Researcher: A glutamine sits on an exposed loop, just ahead of two glycines and beside helices rich in glutamate. That is our site on the nucleoid-associated protein Synpcc7942_0464 from Synechococcus elongatus, and the binder is an antibody Fv.

Target: MAGKGFGFSLGKMKELADAFKKAQQVQEGAKQVQEDLNNMEIEGQAQGGLVKVWVSGNQEPLRAEIAPEALNEGAEVLSELVAAAMKDAYQKSTAAMKEKMEALTAGLGIPGL

Starting Fv: VH: EVQLVQSGAEVKKPGASVKVSCKASGYTFTDHLMYWVRQAPGQGLEWIGEIKTRSGETNFNEKFKSRATLTVDTSTSTAYLELSSLRSEDTAVYYCARGLGLNYWGQGTLVTVSS VL: DIQMTQSPSSLSASVGDRVTITCKASQNILKLLAWFQQKPGKAPKGLIYSASKLQSGVPSRFSGSGSGTDFTLTISSLQPEDFATYYCQQSYSSPATFGQGTKVEIK

Predicted structure:
Amino acid sequence: MAGKGFGFSLGKMKELADAFKKAQQVQEGAKQVQEDLNNMEIEGQAQGGLVKVWVSGNQEPLRAEIAPEALNEGAEVLSELVAAAMKDAYQKSTAAMKEKMEALTAGLGIPGL
Amino acid sequence: EVQLVQSGAEVKKPGASVKVSCKASGYTFTDHLMYWVRQAPGQGLEWIGEIKTRSGETNFNEKFKSRATLTVDTSTSTAYLELSSLRSEDTAVYYCARGLGLNYWGQGTLVTVSS
Amino acid sequence: DIQMTQSPSSLSASVGDRVTITCKASQNILKLLAWFQQKPGKAPKGLIYSASKLQSGVPSRFSGSGSGTDFTLTISSLQPEDFATYYCQQSYSSPATFGQGTKVEIK
């Protein structure tokens, strides 16, 4: 009697438990990805490394380097080189984030996410 | 007065190497990049590579990376391009140019590759 | 690599004409674009840097504009000494690349 009544609702309980477990796995995986990205140092460059900028995998600015050869091209050129290095760092950080998220969703077997 | 004076014209056979010099004057040599550009007869400008004159660090057009060498001698304020394994399609005028704006150019060095 | 495409490849014009040459980059290069003039048998001469800034000693009839992917060189009133080939060049990334050139000829 108890087994039969329990058996009729067991399939729905299992579906709910599976959905909750998947949600927890996504949450824990997302936290790990965030930590991994925070620990990365990603170098962006302008024009052969005349200006270099480093950001984390989450695009937090870390440091910059300006070569002596960049200092004598004028303020306008140097400003454009800084912007270019920042753009390169941003693009690389965005690519790293995408790669980590794709690895996460593939490892969890989440269809159509 | 900024000047870039290049070495004279060269005639080479296929498979040989050439070394073009570019002597700079009128500025602090190590304050600016040096670029190398070439122009085949009747053609446009083609980037070869660049060198940071202070550190000697280089960056190349991939087309030339296996055959081109850029060097500097800071004691003589001279930059050098060496191109090896020459072919007839390497016949061109080779230019050095200073800085990101490329506002100072050498007079050019004609390199002719023929059998 | 970043491709630089100039238009037109050649044009015929008369002294006093307004001439416009365009340069299109295959991706955003901000304002890291320069314009050069080259006369036959001569080394190129810089005209414009940072898309719109005149090089020292360049006549004010030359002007540049644009940012991102679309750039323009304008000669407001063509002079006899302006018949030449014009090139754009990006310095945003390595390798630096040039447009194929625009030849400005006497009509």
């Amino acid at each position: 009697m108890a087994g039969k009544g329990f058996g009729f609702s067991l399939g729905k309980m299992k579906e709910l438990a599976d959905a909750f477990k998947k949600a927890q796995q996504v949450q824990e995986g997302a936290k790990q990805v965030q930590e991994d990205l925070n620990n990365m140092e990603i170098e962006g460059q302008a024009q052969g490394g005349l200006v270099k900028v480093w950001v984390s995998g989450n695009q937090e600015p870390l440091r910059a380097e300006i070569a002596p050869e960049a200092l004598n091209e004028g303020a306008e050129v140097l400003s454009e080189l800084v912007a270019a290095a920042m753009k390169d760092a941003y693009q690389k950080s965005t690519a790293a984030m995408k790669e980590k998220m794709e690895a996460l969703t593939a490892g969890l077997g989440i269809p159509g996410l | 007065e900024v000047q870039l004076v290049q070495s004279g014209a060269e005639v080479k056979k296929p498979g040989a190497s050439v070394k073009v010099s570019c002597k700079a004057s009128g500025y602090t040599f190590t304050d600016h990049l040096m670029y190398w550009v070439r122009q085949a007869p009747g053609q446009g400008l083609e980037w070869i590579g660049e060198i940071k004159t202070r550190s000697g660090e280089t960056n190349f057009n991939e087309k030339f990376k296996s055959r081109a060498t850029l060097t500097v001698d800071t004691s003589t304020s001279t930059a050098y391009l060496e191109l090896s394994s020459l072919r007839s399609e390497d016949t061109a005028v080779y230019y050095c140019a200073r800085g990101l704006g490329l506002n100072y150019w050498g007079q050019g060095t004609l390199v002719t590759v023929s059998s | 690599d970043i491709q630089m495409t100039q238009s037109p490849s050649s044009l015929s014009a008369s002294v006093g004409d307004r001439v416009t040459i365009t340069c299109k980059a295959s991706q955003n290069i901000l304002k890291l674009l320069a314009w050069f003039q080259q006369k036959p048998g001569k080394a190129p001469k810089g005209l414009i840097y940072s898309a719109s800034k005149l090089q020292s000693g360049v006549p004010s009839r030359f002007s540049g504009s644009g940012s991102g992917t679309d750039f323009t060189l304008t000669i407001s009133s063509l002079q006899p000494e302006d018949f030449a080939t014009y090139y754009c060049q990006q310095s945003y990334s390595s390798p630096a690349t040039f447009g194929q050139g625009t030849k400005v000829e006497i009509k």

Modeller: Every structure and outcome here is computed, and none is measured. Numbering runs sequentially along each chain, and residues without a chain label are the target's. That glutamine is Gln47. The heavy chain starts over its loop and the stretch from Pro68 to Glu73, while the light chain lies along the helix from Val77 to Lys87.

Researcher: What does heavy-chain H32N+E50H do?

Modeller: It ranks far worse, with no reliable pose. Heavy-chain His32 touches Asn72 and hydrogen-bonds to Glu73, while heavy-chain Glu50 bonds to Gln47. Disturbing both polar anchors may be too much, though their effects can't be separated.

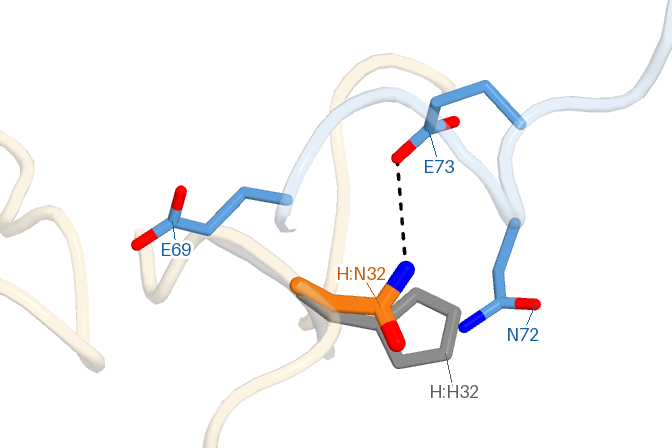
Heavy-chain H32N near Glu69, Asn72 and Glu73, with the old side chain gray, the new one orange and target residues blue. Throughout, dashed lines are the polar contacts of just the one model drawn; a bond that most other predictions lack is treated as absent in the text.

Researcher: And light-chain Y92R, in CDR-L3?

Modeller: A predicted gain, so it becomes the template that later variants build on. Arginine keeps tyrosine's contact with Ala84 and adds a backbone-to-backbone hydrogen bond with Gln47. Since that bond doesn't use the side chain, the benefit may lie in how the loop settles.

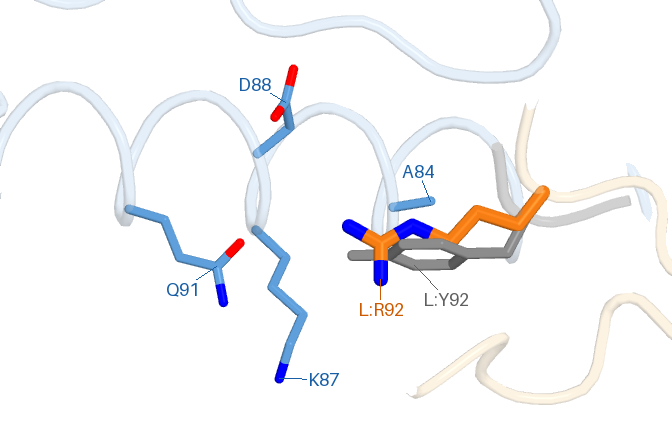
Light-chain Y92R beside Ala84, Lys87, Asp88 and Gln91.

Researcher: Heavy-chain T53L + light-chain Y49R?

Modeller: That ranks worse. The leucine preserves the backbone bond to Glu69, and the arginine keeps tyrosine's contact with Val77 while adding a salt bridge to Glu73. Elsewhere, heavy-chain Leu33 leaves Leu50 and light-chain Ser94 loses its bond to Gly48, which may outweigh the new charge pair.

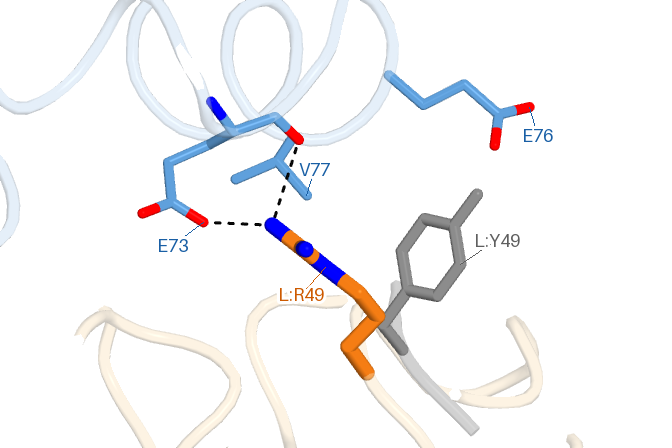
Light-chain Y49R near Glu73, Glu76 and Val77.

Researcher: What about heavy-chain L100P, in CDR-H3?

Modeller: A predicted loss. The leucine nestles among Gln47, Leu50, Glu73, Val77 and Leu81, and its backbone bonds to Glu73. Proline reaches only Leu50 and Glu73 and has no amide hydrogen to donate, so it probably fails on both reach and bonding.

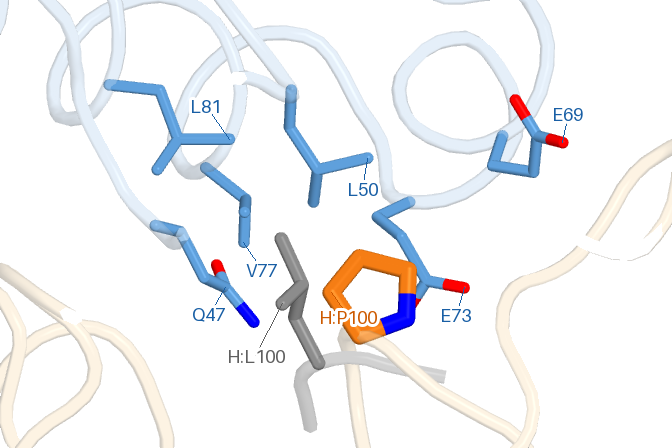
Heavy-chain L100P among Gln47, Leu50, Glu69, Glu73, Val77 and Leu81.

Researcher: Heavy-chain D31N + light-chain K31N?

Modeller: The variant ranks worse, and its placement is uncertain. In the template, the aspartate rests against Asn72, while the lysine lies along Glu80 and bonds to it through the backbone. Removing a positive charge beside an acidic helix could hurt, but this pair doesn't isolate that.

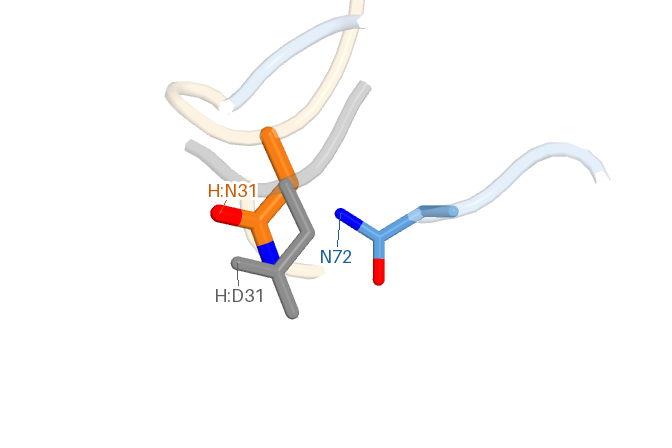
Heavy-chain D31N beside Asn72.

Researcher: How does heavy-chain K52L + light-chain R92E fare?

Modeller: About level, so the template stays. Leucine covers Leu50 and Glu69 as lysine does. Glutamate keeps the Gln47 backbone bond and gains a salt bridge to Lys87, but heavy-chain His32 and Tyr35 lose their bonds to Glu73 and Gln47. The changes may cancel.

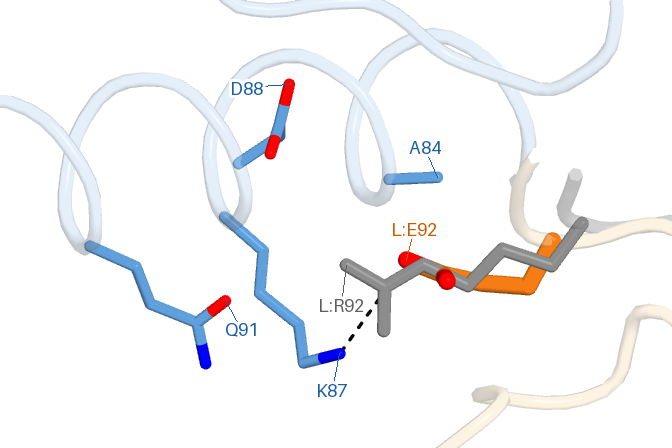
Light-chain R92E beside Ala84, Lys87, Asp88 and Gln91.

Researcher: Heavy-chain L100F + light-chain K31F?

Modeller: A large predicted loss, without a dependable pose. One ring may crowd the leucine's niche between Leu50 and Leu81, while the other removes the positive charge beside Glu80. Either could be responsible.

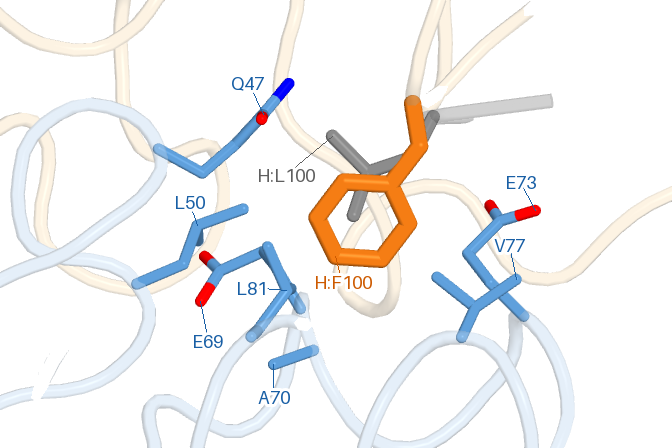
Heavy-chain L100F among Gln47, Leu50, Glu69, Ala70, Glu73, Val77 and Leu81.

Researcher: Light-chain S50I+S91D?

Modeller: This ranks better and becomes the template. In CDR-L2, serine only grazes Glu76 and Val77, whereas isoleucine sits against both and Glu80. Position 91 stays at the fringe of Gln47 and Leu81. Added nonpolar coverage of the helix is the likelier cause, though the mutations arrive together.

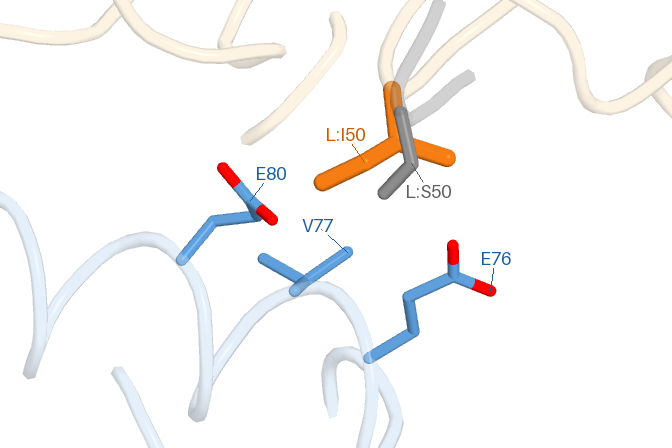
Light-chain S50I beside Glu76, Val77 and Glu80.

Researcher: And light-chain L32V alone?

Modeller: It ranks far worse. Leucine presses against Glu80 and Leu81, but the shorter valine hardly reaches the target. The pose shifts, and heavy-chain Asp31 and His32 leave Asn72. This CDR-L1 side chain seems to seat the whole Fv.

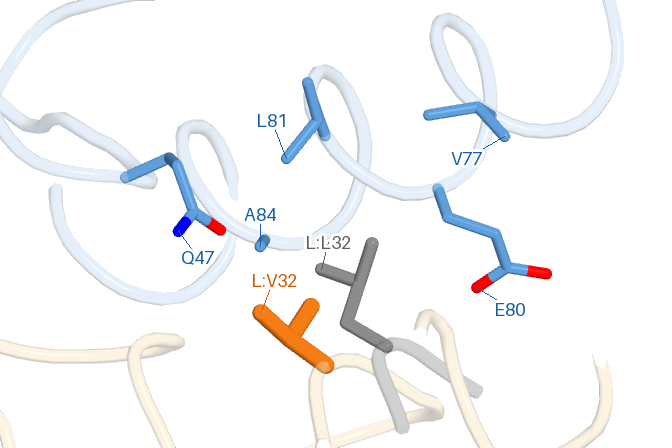
Light-chain L32V near Gln47, Val77, Glu80, Leu81 and Ala84.

Researcher: Heavy-chain T53H+G99T?

Modeller: No real change, and neither is kept. Histidine retains the bond to Glu69, as a backbone contact allows. Glycine merely brushes Glu73, and the threonine replacing it finds no lasting partner.

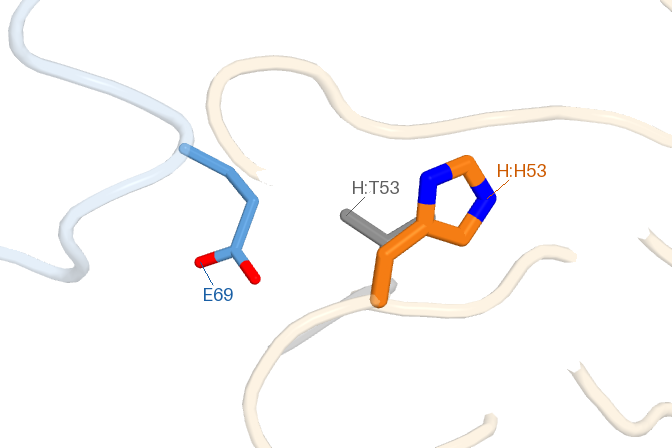
Heavy-chain T53H beside Glu69.

Researcher: What of heavy-chain K52F + light-chain S94T?

Modeller: A predicted gain, and both carry forward. Phenylalanine gives up lysine's bond to Gly48, keeps Leu50, Ala67 and Glu69, and also covers Gly49. Threonine trades serine's bond to Gly48 for contact with Gln47. A glycine-rich loop exposes backbone that may suit a flat ring, but the credit can't be divided.

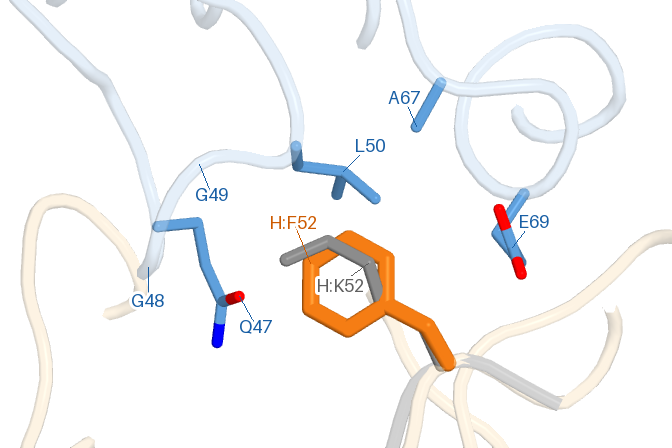
Heavy-chain K52F near Gln47, Gly48, Gly49, Leu50, Ala67 and Glu69.

Researcher: Heavy-chain L102N + light-chain D91R?

Modeller: The pair ranks better, giving a new template. Asparagine just skims Glu73, where leucine has no stable contact, and arginine stays as peripheral as aspartate. However, the backbones of heavy-chain Leu100 and Gly101 now bond to Glu73, although the former leaves Leu81. The benefit may be indirect, through the shape of CDR-H3.

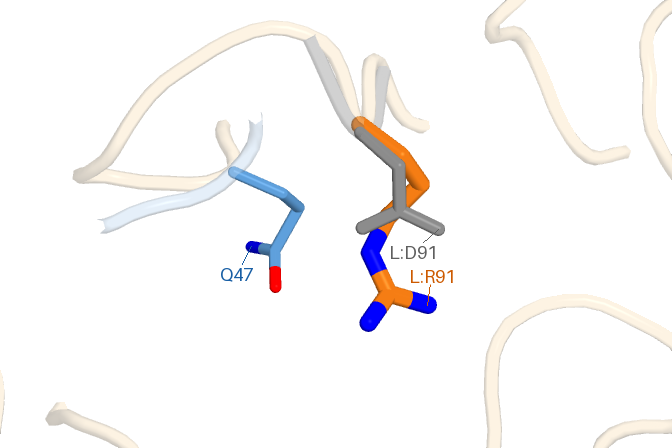
Light-chain D91R near Gln47.

Researcher: Then light-chain R91L?

Modeller: The ranking holds steady, and arginine stays. Leucine also scarcely meets Gln47 and Leu81. The CDR-H3 backbone bonds to Glu73 disappear while heavy-chain Tyr35 regains Gln47, apparently an even exchange. Positive charge doesn't seem essential here.

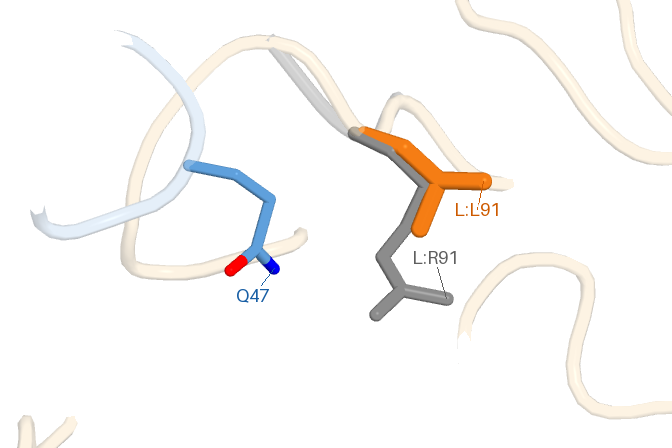
Light-chain R91L near Gln47.

Researcher: Heavy-chain F52S + light-chain K31D?

Modeller: That ranks far worse, and no trustworthy pose emerges. Serine is probably too small to cover Gly49, Leu50 and Glu69 as the ring does, and aspartate puts a negative charge where lysine meets Glu80. Both could contribute.

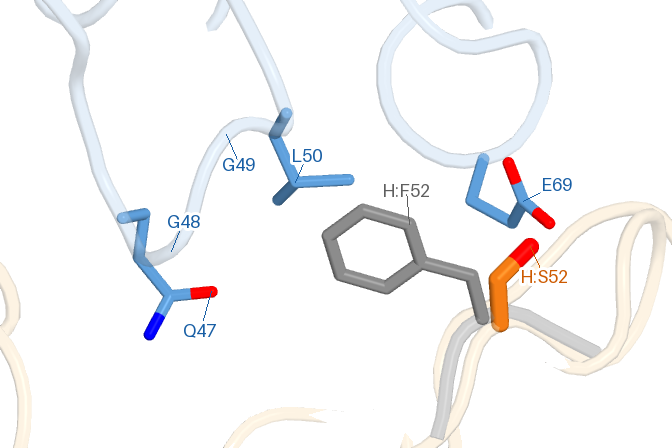
Heavy-chain F52S, overlaid on the template's pose, near Gln47, Gly48, Gly49, Leu50 and Glu69.

Researcher: Heavy-chain D31N + light-chain R92K?

Modeller: Essentially a tie, leaving the template unchanged. Asparagine still touches Asn72 without aspartate's hydrogen bond. Lysine keeps the Gln47 backbone bond but drops arginine's bond to Gln91. With heavy-chain D31N tolerated here, light-chain K31N becomes the likelier cause of that earlier loss.

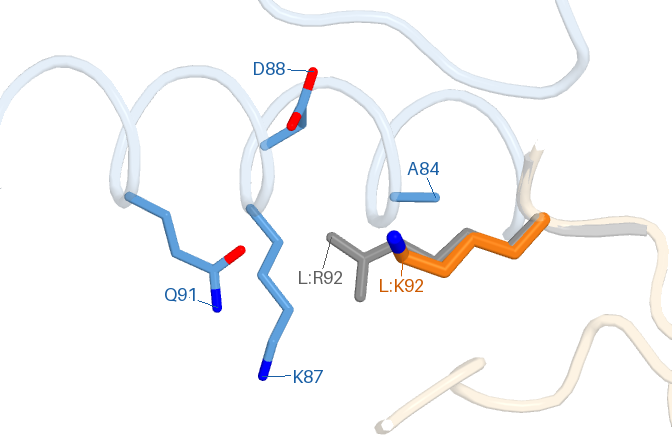
Light-chain R92K beside Ala84, Lys87, Asp88 and Gln91.

Researcher: Heavy-chain G101A + light-chain I50L?

Modeller: Neither a predicted gain nor a loss, so they aren't adopted. Alanine keeps the backbone bond to Glu73 and adds contact there, while leucine covers Glu76 and Val77 and extends to Glu80. Heavy-chain Leu100 slips off Gln47 and Leu50, perhaps offsetting those additions.

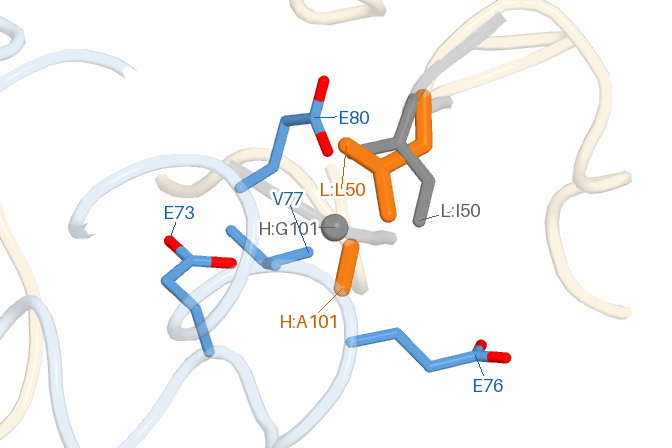
Light-chain I50L and heavy-chain G101A near Glu73, Glu76, Val77 and Glu80.

Researcher: Which design comes out best overall?

Modeller: The one with heavy-chain K52F+L102N and light-chain S50I+S91R+Y92R+S94T. It ranks far better than the start, with a confidently predicted interface.

Final Fv: VH: EVQLVQSGAEVKKPGASVKVSCKASGYTFTDHLMYWVRQAPGQGLEWIGEIFTRSGETNFNEKFKSRATLTVDTSTSTAYLELSSLRSEDTAVYYCARGLGNNYWGQGTLVTVSS VL: DIQMTQSPSSLSASVGDRVTITCKASQNILKLLAWFQQKPGKAPKGLIYIASKLQSGVPSRFSGSGSGTDFTLTISSLQPEDFATYYCQQRRSTPATFGQGTKVEIK

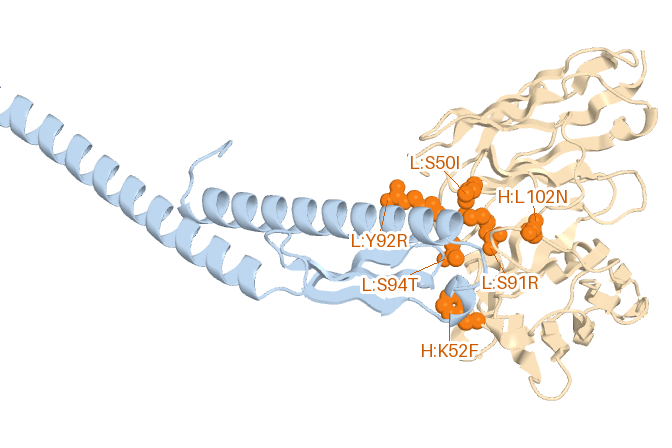
The final complex, target pale blue and binder pale orange, with side chains that differ from the start as orange spheres.

Researcher: So what does this target want from a binder?

Modeller: The predictions favor well-fitted nonpolar side chains surrounded by hydrogen bonds. The clearest cases are leucine at heavy-chain 100, against Gln47, Leu50 and Glu73, and leucine at light-chain 32, against Glu80 and Leu81. Paired mutations also support an aromatic ring at heavy-chain 52 over Gly49, isoleucine or leucine at light-chain 50 over Val77, and lysine at light-chain 31 beside Glu80, since every variant replacing that lysine ranks worse.

The polar contacts to preserve include heavy-chain His32 to Glu73, heavy-chain Glu50 to Gln47, and the backbone bonds to Gln47, Glu69 and Glu73. Light-chain 92 does better with arginine than tyrosine and appears to accept other long, charged residues, while light-chain 91 tolerates varied chemistry.

The predictions argue against shortening light-chain Leu32, against proline and possibly a bulky ring at heavy-chain 100, and against counting on a new salt bridge when contacts elsewhere give way.